# Reading the interface between a minibinder and archease

Archease is a small protein known as a cofactor of the RNA ligase RtcB. The site considered here combines an exposed β-strand, a neighboring helix with both nonpolar and acidic side chains, and a nearby charged patch.

Target sequence: MRGIVTVHYETFEHESDIGIRGFGQTIEEAFENAAIALYSVMVNVGSIAPRDARTFSVTAPDRELLFVEWLNALLSLSDIEHMVFARFEVIISGMSLTGRAWGEHLDHLRHQPRVEIKAATYHMLSVKKEHDLFVAQCVVDV

Starting minibinder, 69 residues: DEEIEVREPNLRFVARPKRTRRGRPYLSVDLEGDGDASIQEAVRRARELALARGYRPPLQEFIQRRPRQ

A model of the two together, with the target as the first chain:
Amino acid sequence: MRGIVTVHYETFEHESDIGIRGFGQTIEEAFENAAIALYSVMVNVGSIAPRDARTFSVTAPDRELLFVEWLNALLSLSDIEHMVFARFEVIISGMSLTGRAWGEHLDHLRHQPRVEIKAATYHMLSVKKEHDLFVAQCVVDV
Amino acid sequence: DEEIEVREPNLRFVARPKRTRRGRPYLSVDLEGDGDASIQEAVRRARELALARGYRPPLQEFIQRRPRQ
């Protein structure tokens, strides 16, 4: 039976902006898959080699705000390092998240940038378990 | 100047307050050594010391490891 529920992330339209969703059997997995959705909006995510790791941490008062901070930290990291990422690891302990992201320096020819995301926002923000699946979502500002 | 430095037998790092080009504040943390346990302790200590100096949450910490000496 395994893995038949195989949609790991998706995007959706919201007026002039874009919504993203990550799905997982754990909240960490949903956050990781939402990060894949984030980069799929900005670049050809399938073209990213997950060669080099970066480690970071964020805190927030609840898990919905923690999700927003997770995504915004990735956007910050991409800006600081001039990198894009395709593989992610999330560890949540209380109100803290330690993240790891694997990727490489942005290559304008190979990665084919599409649109820049300015920020993850609080619009349509939700982190909840529906039936047996965690769903993390928000609208991102392009 | 603005550096936060910890030099203890089991924990050595330097954290520097910085901002992204969009103005978002973060700590750049240069952590000596390896091991995931020391990352969590470095983050905890860096956050604590940054808050004592008036930096406000949410505070992003980006960790760079130094090779073994």
């Amino acid at each position: 039976m395994r893995g038949i529920v195989t949609v790991h992330y998706e995007t959706f339209e919201h007026e002039s902006d874009i919504g993203i969703r990550g799905f997982g059997q754990t909240i960490e997995e949903a956050f990781e898959n939402a990060a894949i959705a984030l980069y799929s909006v900005m670049v050809n995510v399938g073209s990213i080699a997950p060669r080099d790791a970066r480690t970071f941490s964020v805190t927030a008062p609840d898990r919905e705000l923690l999700f927003v901070e997770w995504l915004n930290a990735l956007l910050s990291l991409s800006d600081i390092e001039h990198m894009v990422f395709a593989r992610f690891e999330v560890i949540i302990s209380g109100m803290s998240l330690t993240g790891r992201a694997w990727g490489e320096h942005l290559d304008h020819l190979r990665h084919q940038p599409r649109v820049e995301i300015k920020a993850a926002t609080y619009h349509m923000l939700s982190v909840k378990k529906e039936h047996d699946l965690f769903v993390a979502q928000c609208v991102v500002d392009v | 100047d603005e550096e936060i430095e910890v030099r203890e037998p089991n924990l050595r790092f330097v954290a520097r307050p910085k901002r992204t080009r969009r103005g978002r504040p973060y700590l750049s943390v240069d952590l000596e050594g390896d091991g995931d346990a020391s990352i969590q302790e470095a983050v905890r200590r860096a956050r604590e010391l940054a808050l004592a100096r008036g930096y406000r949450p949410p505070l992003q910490e980006f960790i760079q490891r130094r090779p073994r000496q």

In the starting model, the binder's fourth strand pairs with target Thr55 and Ser57, while two binder arginines reach target Asp79 and Glu116. All structures and outcomes here are computed predictions, not laboratory measurements. Every mutation is in the binder, and each variant is compared with the parent sequence, the best design up to that point.

## Ile39→Asn

Problem: Ile39, in the binder's first helix, rests against target Thr55. What happens with a polar asparagine of similar size?

Solution: Predicted affinity is lower. The variant cannot be placed reliably, but an amide probably makes a poorer partner for the threonine's methyl group.

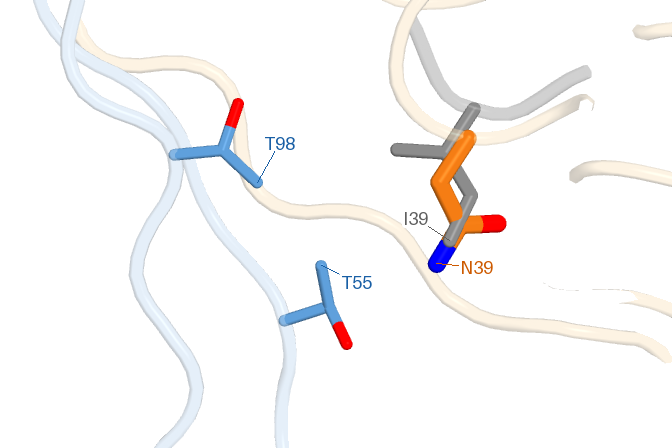
Ile39→Asn near target Thr55 and Thr98, with the old side chain gray, the new one orange and target residues blue. Only one of the repeated predictions is pictured each time, with dashes for its possible hydrogen bonds; the description keeps to bonds found in a majority of the models.

## Arg21→Val/Arg24→His

Problem: Loop residue Arg21 forms salt bridges with target Asp79 and Glu116, and Arg24, on the third strand, touches target Asn72. How do valine and histidine compare?

Solution: The pair is expected to reduce affinity sharply, and no dependable binding mode emerges. Lost positive charge is a plausible cause, though the two effects cannot be separated.

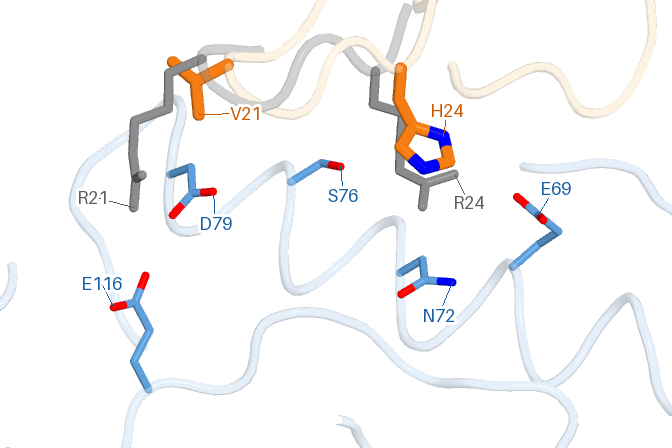
Arg21→Val/Arg24→His with target Asn72, Asp79 and Glu116.

## Ile39→Ser

Problem: What if Ile39, the helix contact with target Thr55, becomes a small serine?

Solution: This is predicted to be strongly deleterious, and the docking is uncertain. Both polar replacements lose ground, suggesting that the position needs nonpolar bulk.

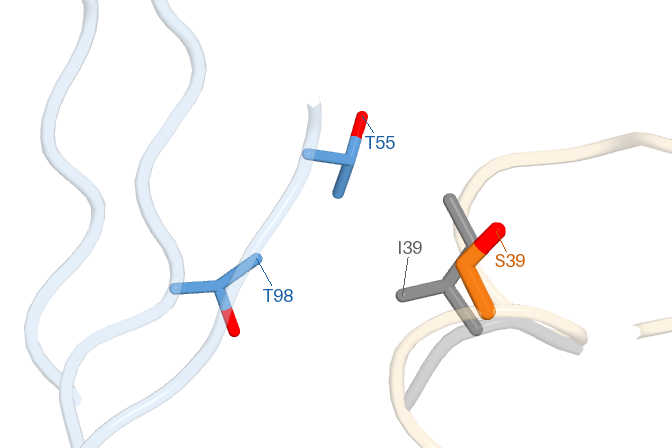
Ile39→Ser, overlaid on the parent's pose, near target Thr55 and Thr98.

## Gln60→Tyr

Problem: Gln60, on the fourth strand, touches target Ala73 and hydrogen-bonds to target Ser76. What does tyrosine do here?

Solution: Predicted affinity is much lower. There is no trustworthy model of the complex, but a rigid ring may crowd the target helix and forfeit the glutamine's hydrogen bond.

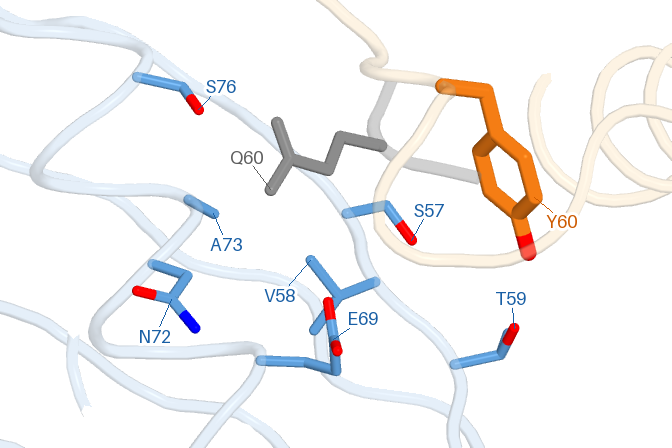
Gln60→Tyr, overlaid on the parent's pose, with target Asn72, Ala73 and Ser76.

## Pro58→Arg/Ile63→Ser

Problem: Loop residue Pro58 has no consistent target contact. Ile63, on the fourth strand, pairs backbones with target Thr55 and lies against it and target Phe56. What follows from arginine and serine?

Solution: The combination is expected to reduce affinity greatly, leaving the binder's placement unresolved. A looser loop, lost nonpolar contact or both could be responsible.

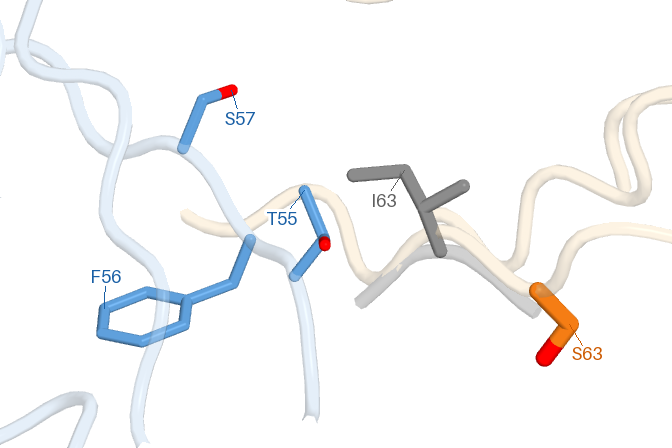
Ile63→Ser with target Thr55, Phe56 and Ser57.

## Thr20→Gln/Phe62→Leu

Problem: Thr20, on the second strand, touches target Ser76 and Ile80. Phe62, on the fourth, nestles among target Phe56, Ala73, Ser76, Leu77 and Ile80. How do glutamine and leucine fare?

Solution: Together they are predicted to be highly deleterious, with no convincing docked structure. Either mutation might disturb the packing around target Ile80.

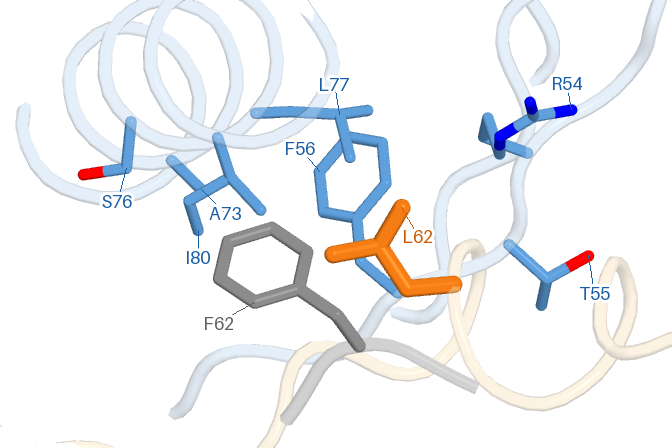
Phe62→Leu, overlaid on the parent's pose, among target Phe56, Ala73, Leu77 and Ile80.

## Phe62→Tyr

Problem: Phe62 fills the groove between the target's strand and helix. What does adding a hydroxyl do?

Solution: The mutation is expected to reduce affinity. The geometry is uncertain, but this largely nonpolar groove may offer a hydroxyl little room and no good partner.

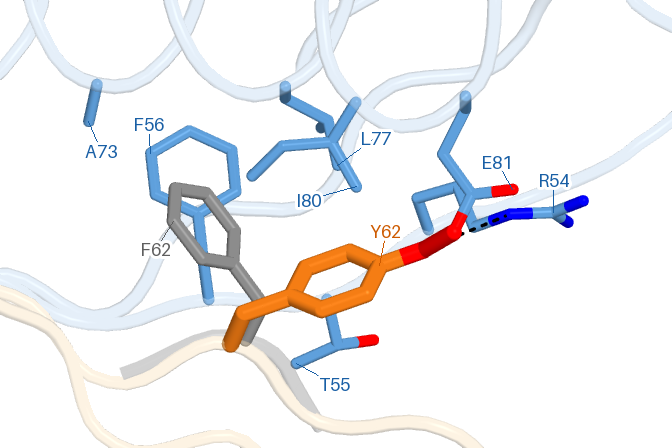
Phe62→Tyr with target Phe56, Ala73, Leu77 and Ile80.

## Ile63→Arg

Problem: Ile63 lies against target Thr55 and Phe56. What happens with a long, charged arginine?

Solution: Predicted affinity falls steeply, and the binder finds no reliable position. Isoleucine's β-branched shape favors strands, so it probably supports the backbone pairing better.

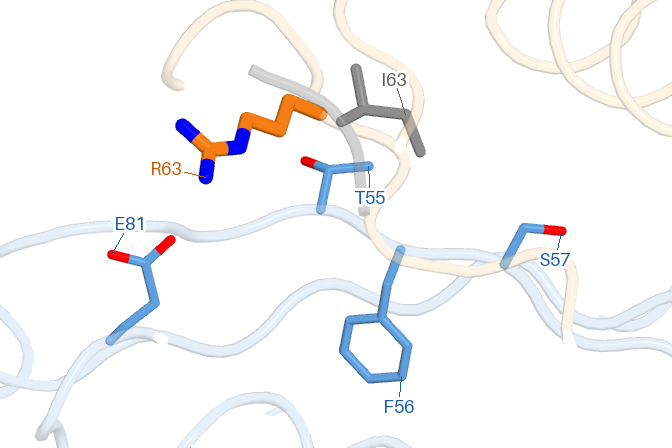
Ile63→Arg, overlaid on the parent's pose, beside target Thr55, Phe56 and Ser57.

## Pro58→Lys

Problem: Pro58 precedes the fourth strand without persistently touching the target. What is the effect of lysine?

Solution: It is predicted to be strongly deleterious. No clear complex emerges, and contacts do not explain the loss. Proline's restricted backbone may help aim the strand that follows.

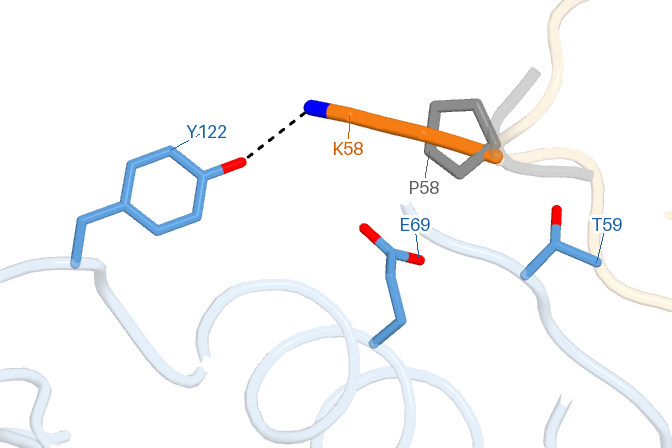
Pro58→Lys near target Thr59, Glu69 and Tyr122.

## Arg22→Asp

Problem: Loop residue Arg22 forms a salt bridge with target Glu116 and leans on target Lys118. What does reversing its charge do?

Solution: Predicted affinity is far lower. The arrangement is unresolved, but aspartate cannot keep that salt bridge and would probably repel the glutamate.

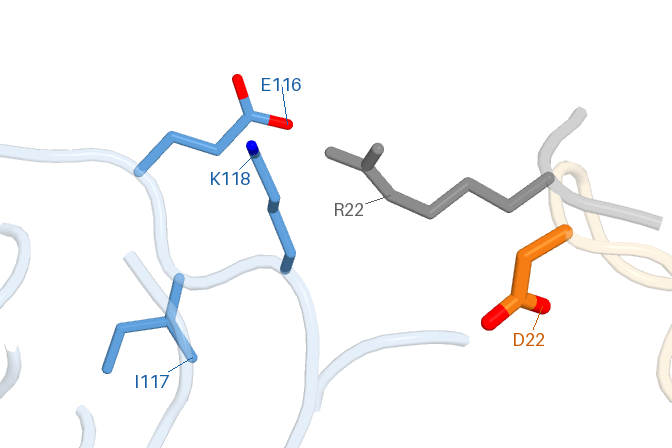
Arg22→Asp with target Glu116, Ile117 and Lys118.

## Phe62→Ile

Problem: Phe62 spans the groove from target Phe56 to Ile80. How does nonpolar, β-branched isoleucine compare?

Solution: The mutation is predicted to be roughly neutral and is not kept. Ile62 retains only the contact with target Leu77, while binder Gln64 gains a hydrogen bond to target Glu81. That bond and isoleucine's strand preference may offset the lost packing, so a ring appears not to be essential.

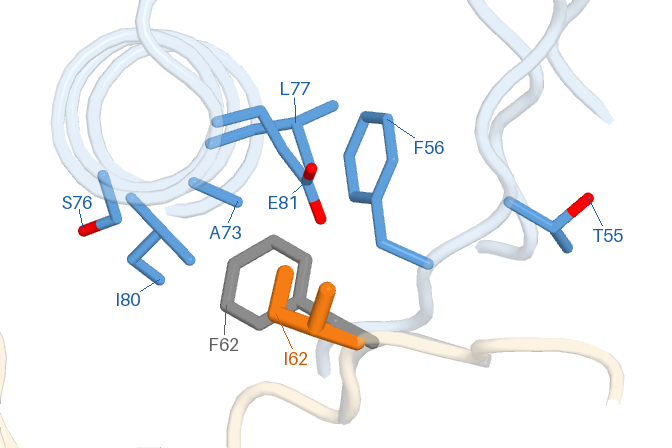
Phe62→Ile with target Phe56, Leu77, Ile80 and Glu81.

## Glu61→Asp

Problem: Glu61, on the fourth strand, shares a backbone hydrogen bond with target Ser57. What if its side chain is one carbon shorter?

Solution: This is expected to reduce affinity. The backbone bond survives, but binder Arg21 loses its salt bridge to target Glu116, and binder Val43 leaves target Ser57. Aspartate suits strands poorly and may shift how the binder sits.

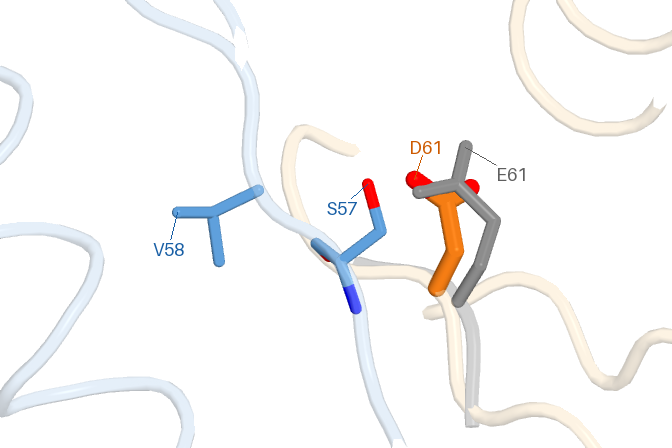
Glu61→Asp beside target Ser57 and Val58.

## Arg65→Pro

Problem: Arg65 lies farther along the fourth strand, with no lasting target contact. What does proline do there?

Solution: Predicted affinity is much higher, and this variant becomes the parent sequence. Pro65 makes no regular contact either, so the interface offers no direct explanation. Proline may restrain the backbone just beyond the paired segment.

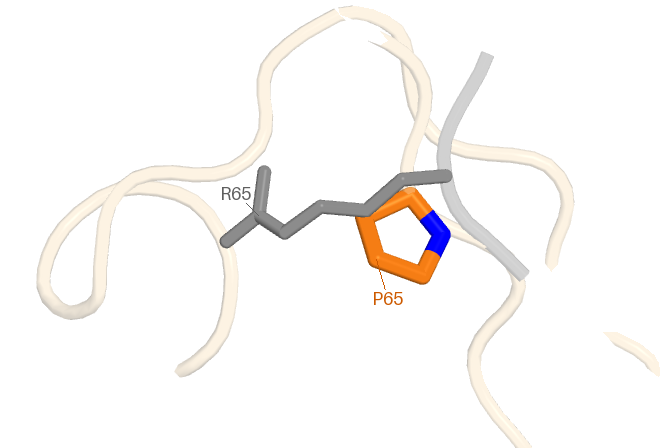
Arg65→Pro, with no target residue close enough to be drawn.

## Glu61→Val

Problem: Glu61 still pairs with target Ser57 through its backbone. How does valine fare in its place?

Solution: It is expected to enhance affinity and joins Pro65 in the parent sequence. Glutamate, aspartate and valine all make the same backbone bond, so the difference probably lies in strand preference, which is highest for valine and lowest for aspartate.

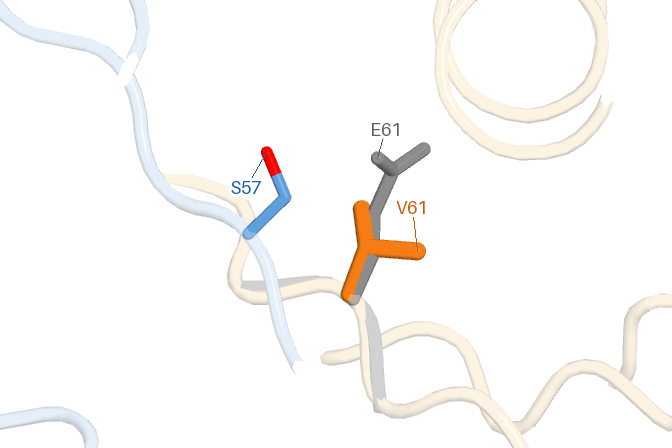
Glu61→Val beside target Ser57.

## Arg21→Tyr

Problem: Arg21 rests on target Asp79 and pairs its charge with both that residue and target Glu116. What happens with an uncharged aromatic ring?

Solution: The mutation is predicted to be highly deleterious. Tyr21 only grazes target Asp79 and His82. Binder Arg22 gains a salt bridge to Asp79 but loses contact with target Lys118, apparently too little compensation for the missing charge.

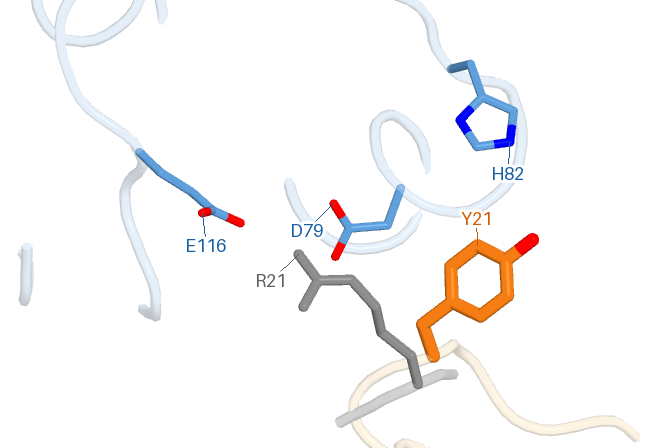
Arg21→Tyr with target Asp79, His82 and Glu116.

## Ile63→Ala

Problem: In the current parent sequence, Ile63 touches target Thr55 and bonds to its backbone. What does trimming it to alanine do?

Solution: Predicted affinity drops sharply, although both interactions persist. Elsewhere, binder Arg21, Ile39 and Arg47 gain interactions with target Asp79, Thr55 and Ser96, respectively, while binder Gln40 loses a hydrogen bond to target Thr98. These shifts do not readily explain the drop; a less stable strand might.

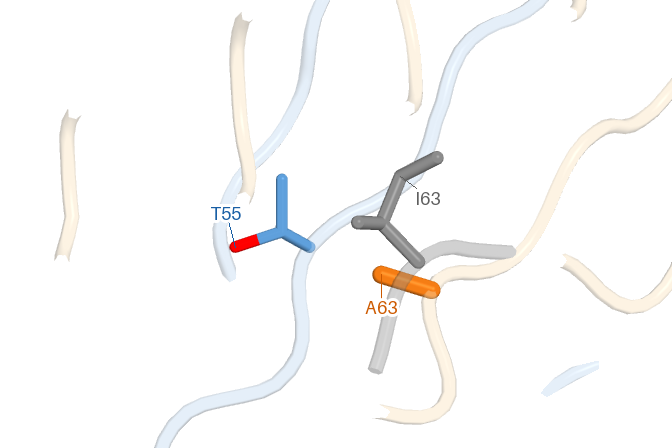
Ile63→Ala beside target Thr55.

## Arg21→Glu

Problem: Arg21 bridges to target Asp79 and Glu116. What is the effect of a negative charge here?

Solution: The mutation is expected to reduce affinity. Both salt bridges vanish, and Glu21 sits near the like-charged Asp79. Since uncharged tyrosine also loses ground, the missing arginine probably matters beyond any repulsion.

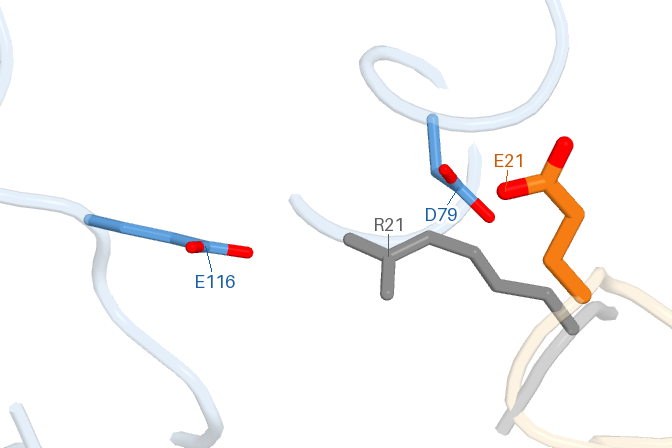
Arg21→Glu with target Asp79 and Glu116.

## Asp36→Leu/Val43→Ala

Problem: In the binder's first helix, Asp36 forms a salt bridge with target Arg100, and Val43 touches target Ser57. What do leucine and alanine bring?

Solution: The pair is predicted to be beneficial and is kept. Leu36 settles against target Ile91, while Ala43 only brushes Ser57. Binder Ile39 regains contact with target Thr55, and binder Gln40 loses its hydrogen bond to target Thr98. Nonpolar packing may outweigh the lost polar interactions, though neither mutation can be credited alone.

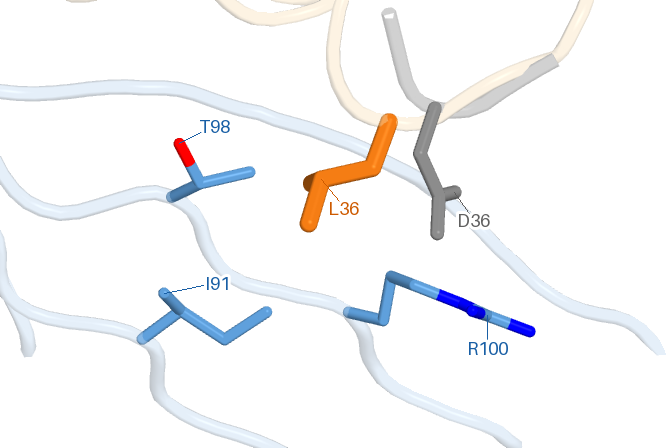
Asp36→Leu with target Ile91, Thr98 and Arg100.

## What archease wants from a binder

The best design carries Asp36→Leu/Val43→Ala/Glu61→Val/Arg65→Pro. Its predicted affinity is far higher than that of the start, and its interface is modelled with confidence.

Final sequence: DEEIEVREPNLRFVARPKRTRRGRPYLSVDLEGDGLASIQEAARRARELALARGYRPPLQVFIQPRPRQ

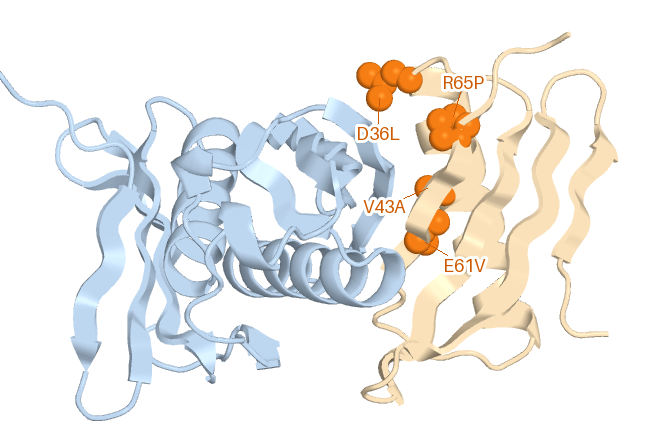
The final complex, with the target pale blue, the binder pale orange and side chains that differ from the start as orange spheres.

The predictions favor a well-ordered binder strand paired with target Thr55 and Ser57. They prefer β-branched Val61 and Ile63, Gln60 for its hydrogen bond to target Ser76, and a nonpolar residue at 62, where phenylalanine and isoleucine fare similarly. Prolines are favored on either side: Pro58, which touches target Glu69 in the final model, and Pro65.

Beyond the strand, the predictions favor binder Arg21 and Arg22 facing target Asp79 and Glu116. On the binder's helix, they favor Ile39 against target Thr55, and Leu36, tested only alongside Ala43, against target Ile91.

The binder changes predicted to cost affinity are polar residues at 39, replacement of either loop arginine, lysine at 58, tyrosine at 60 or 62, aspartate at 61, and alanine or arginine at 63.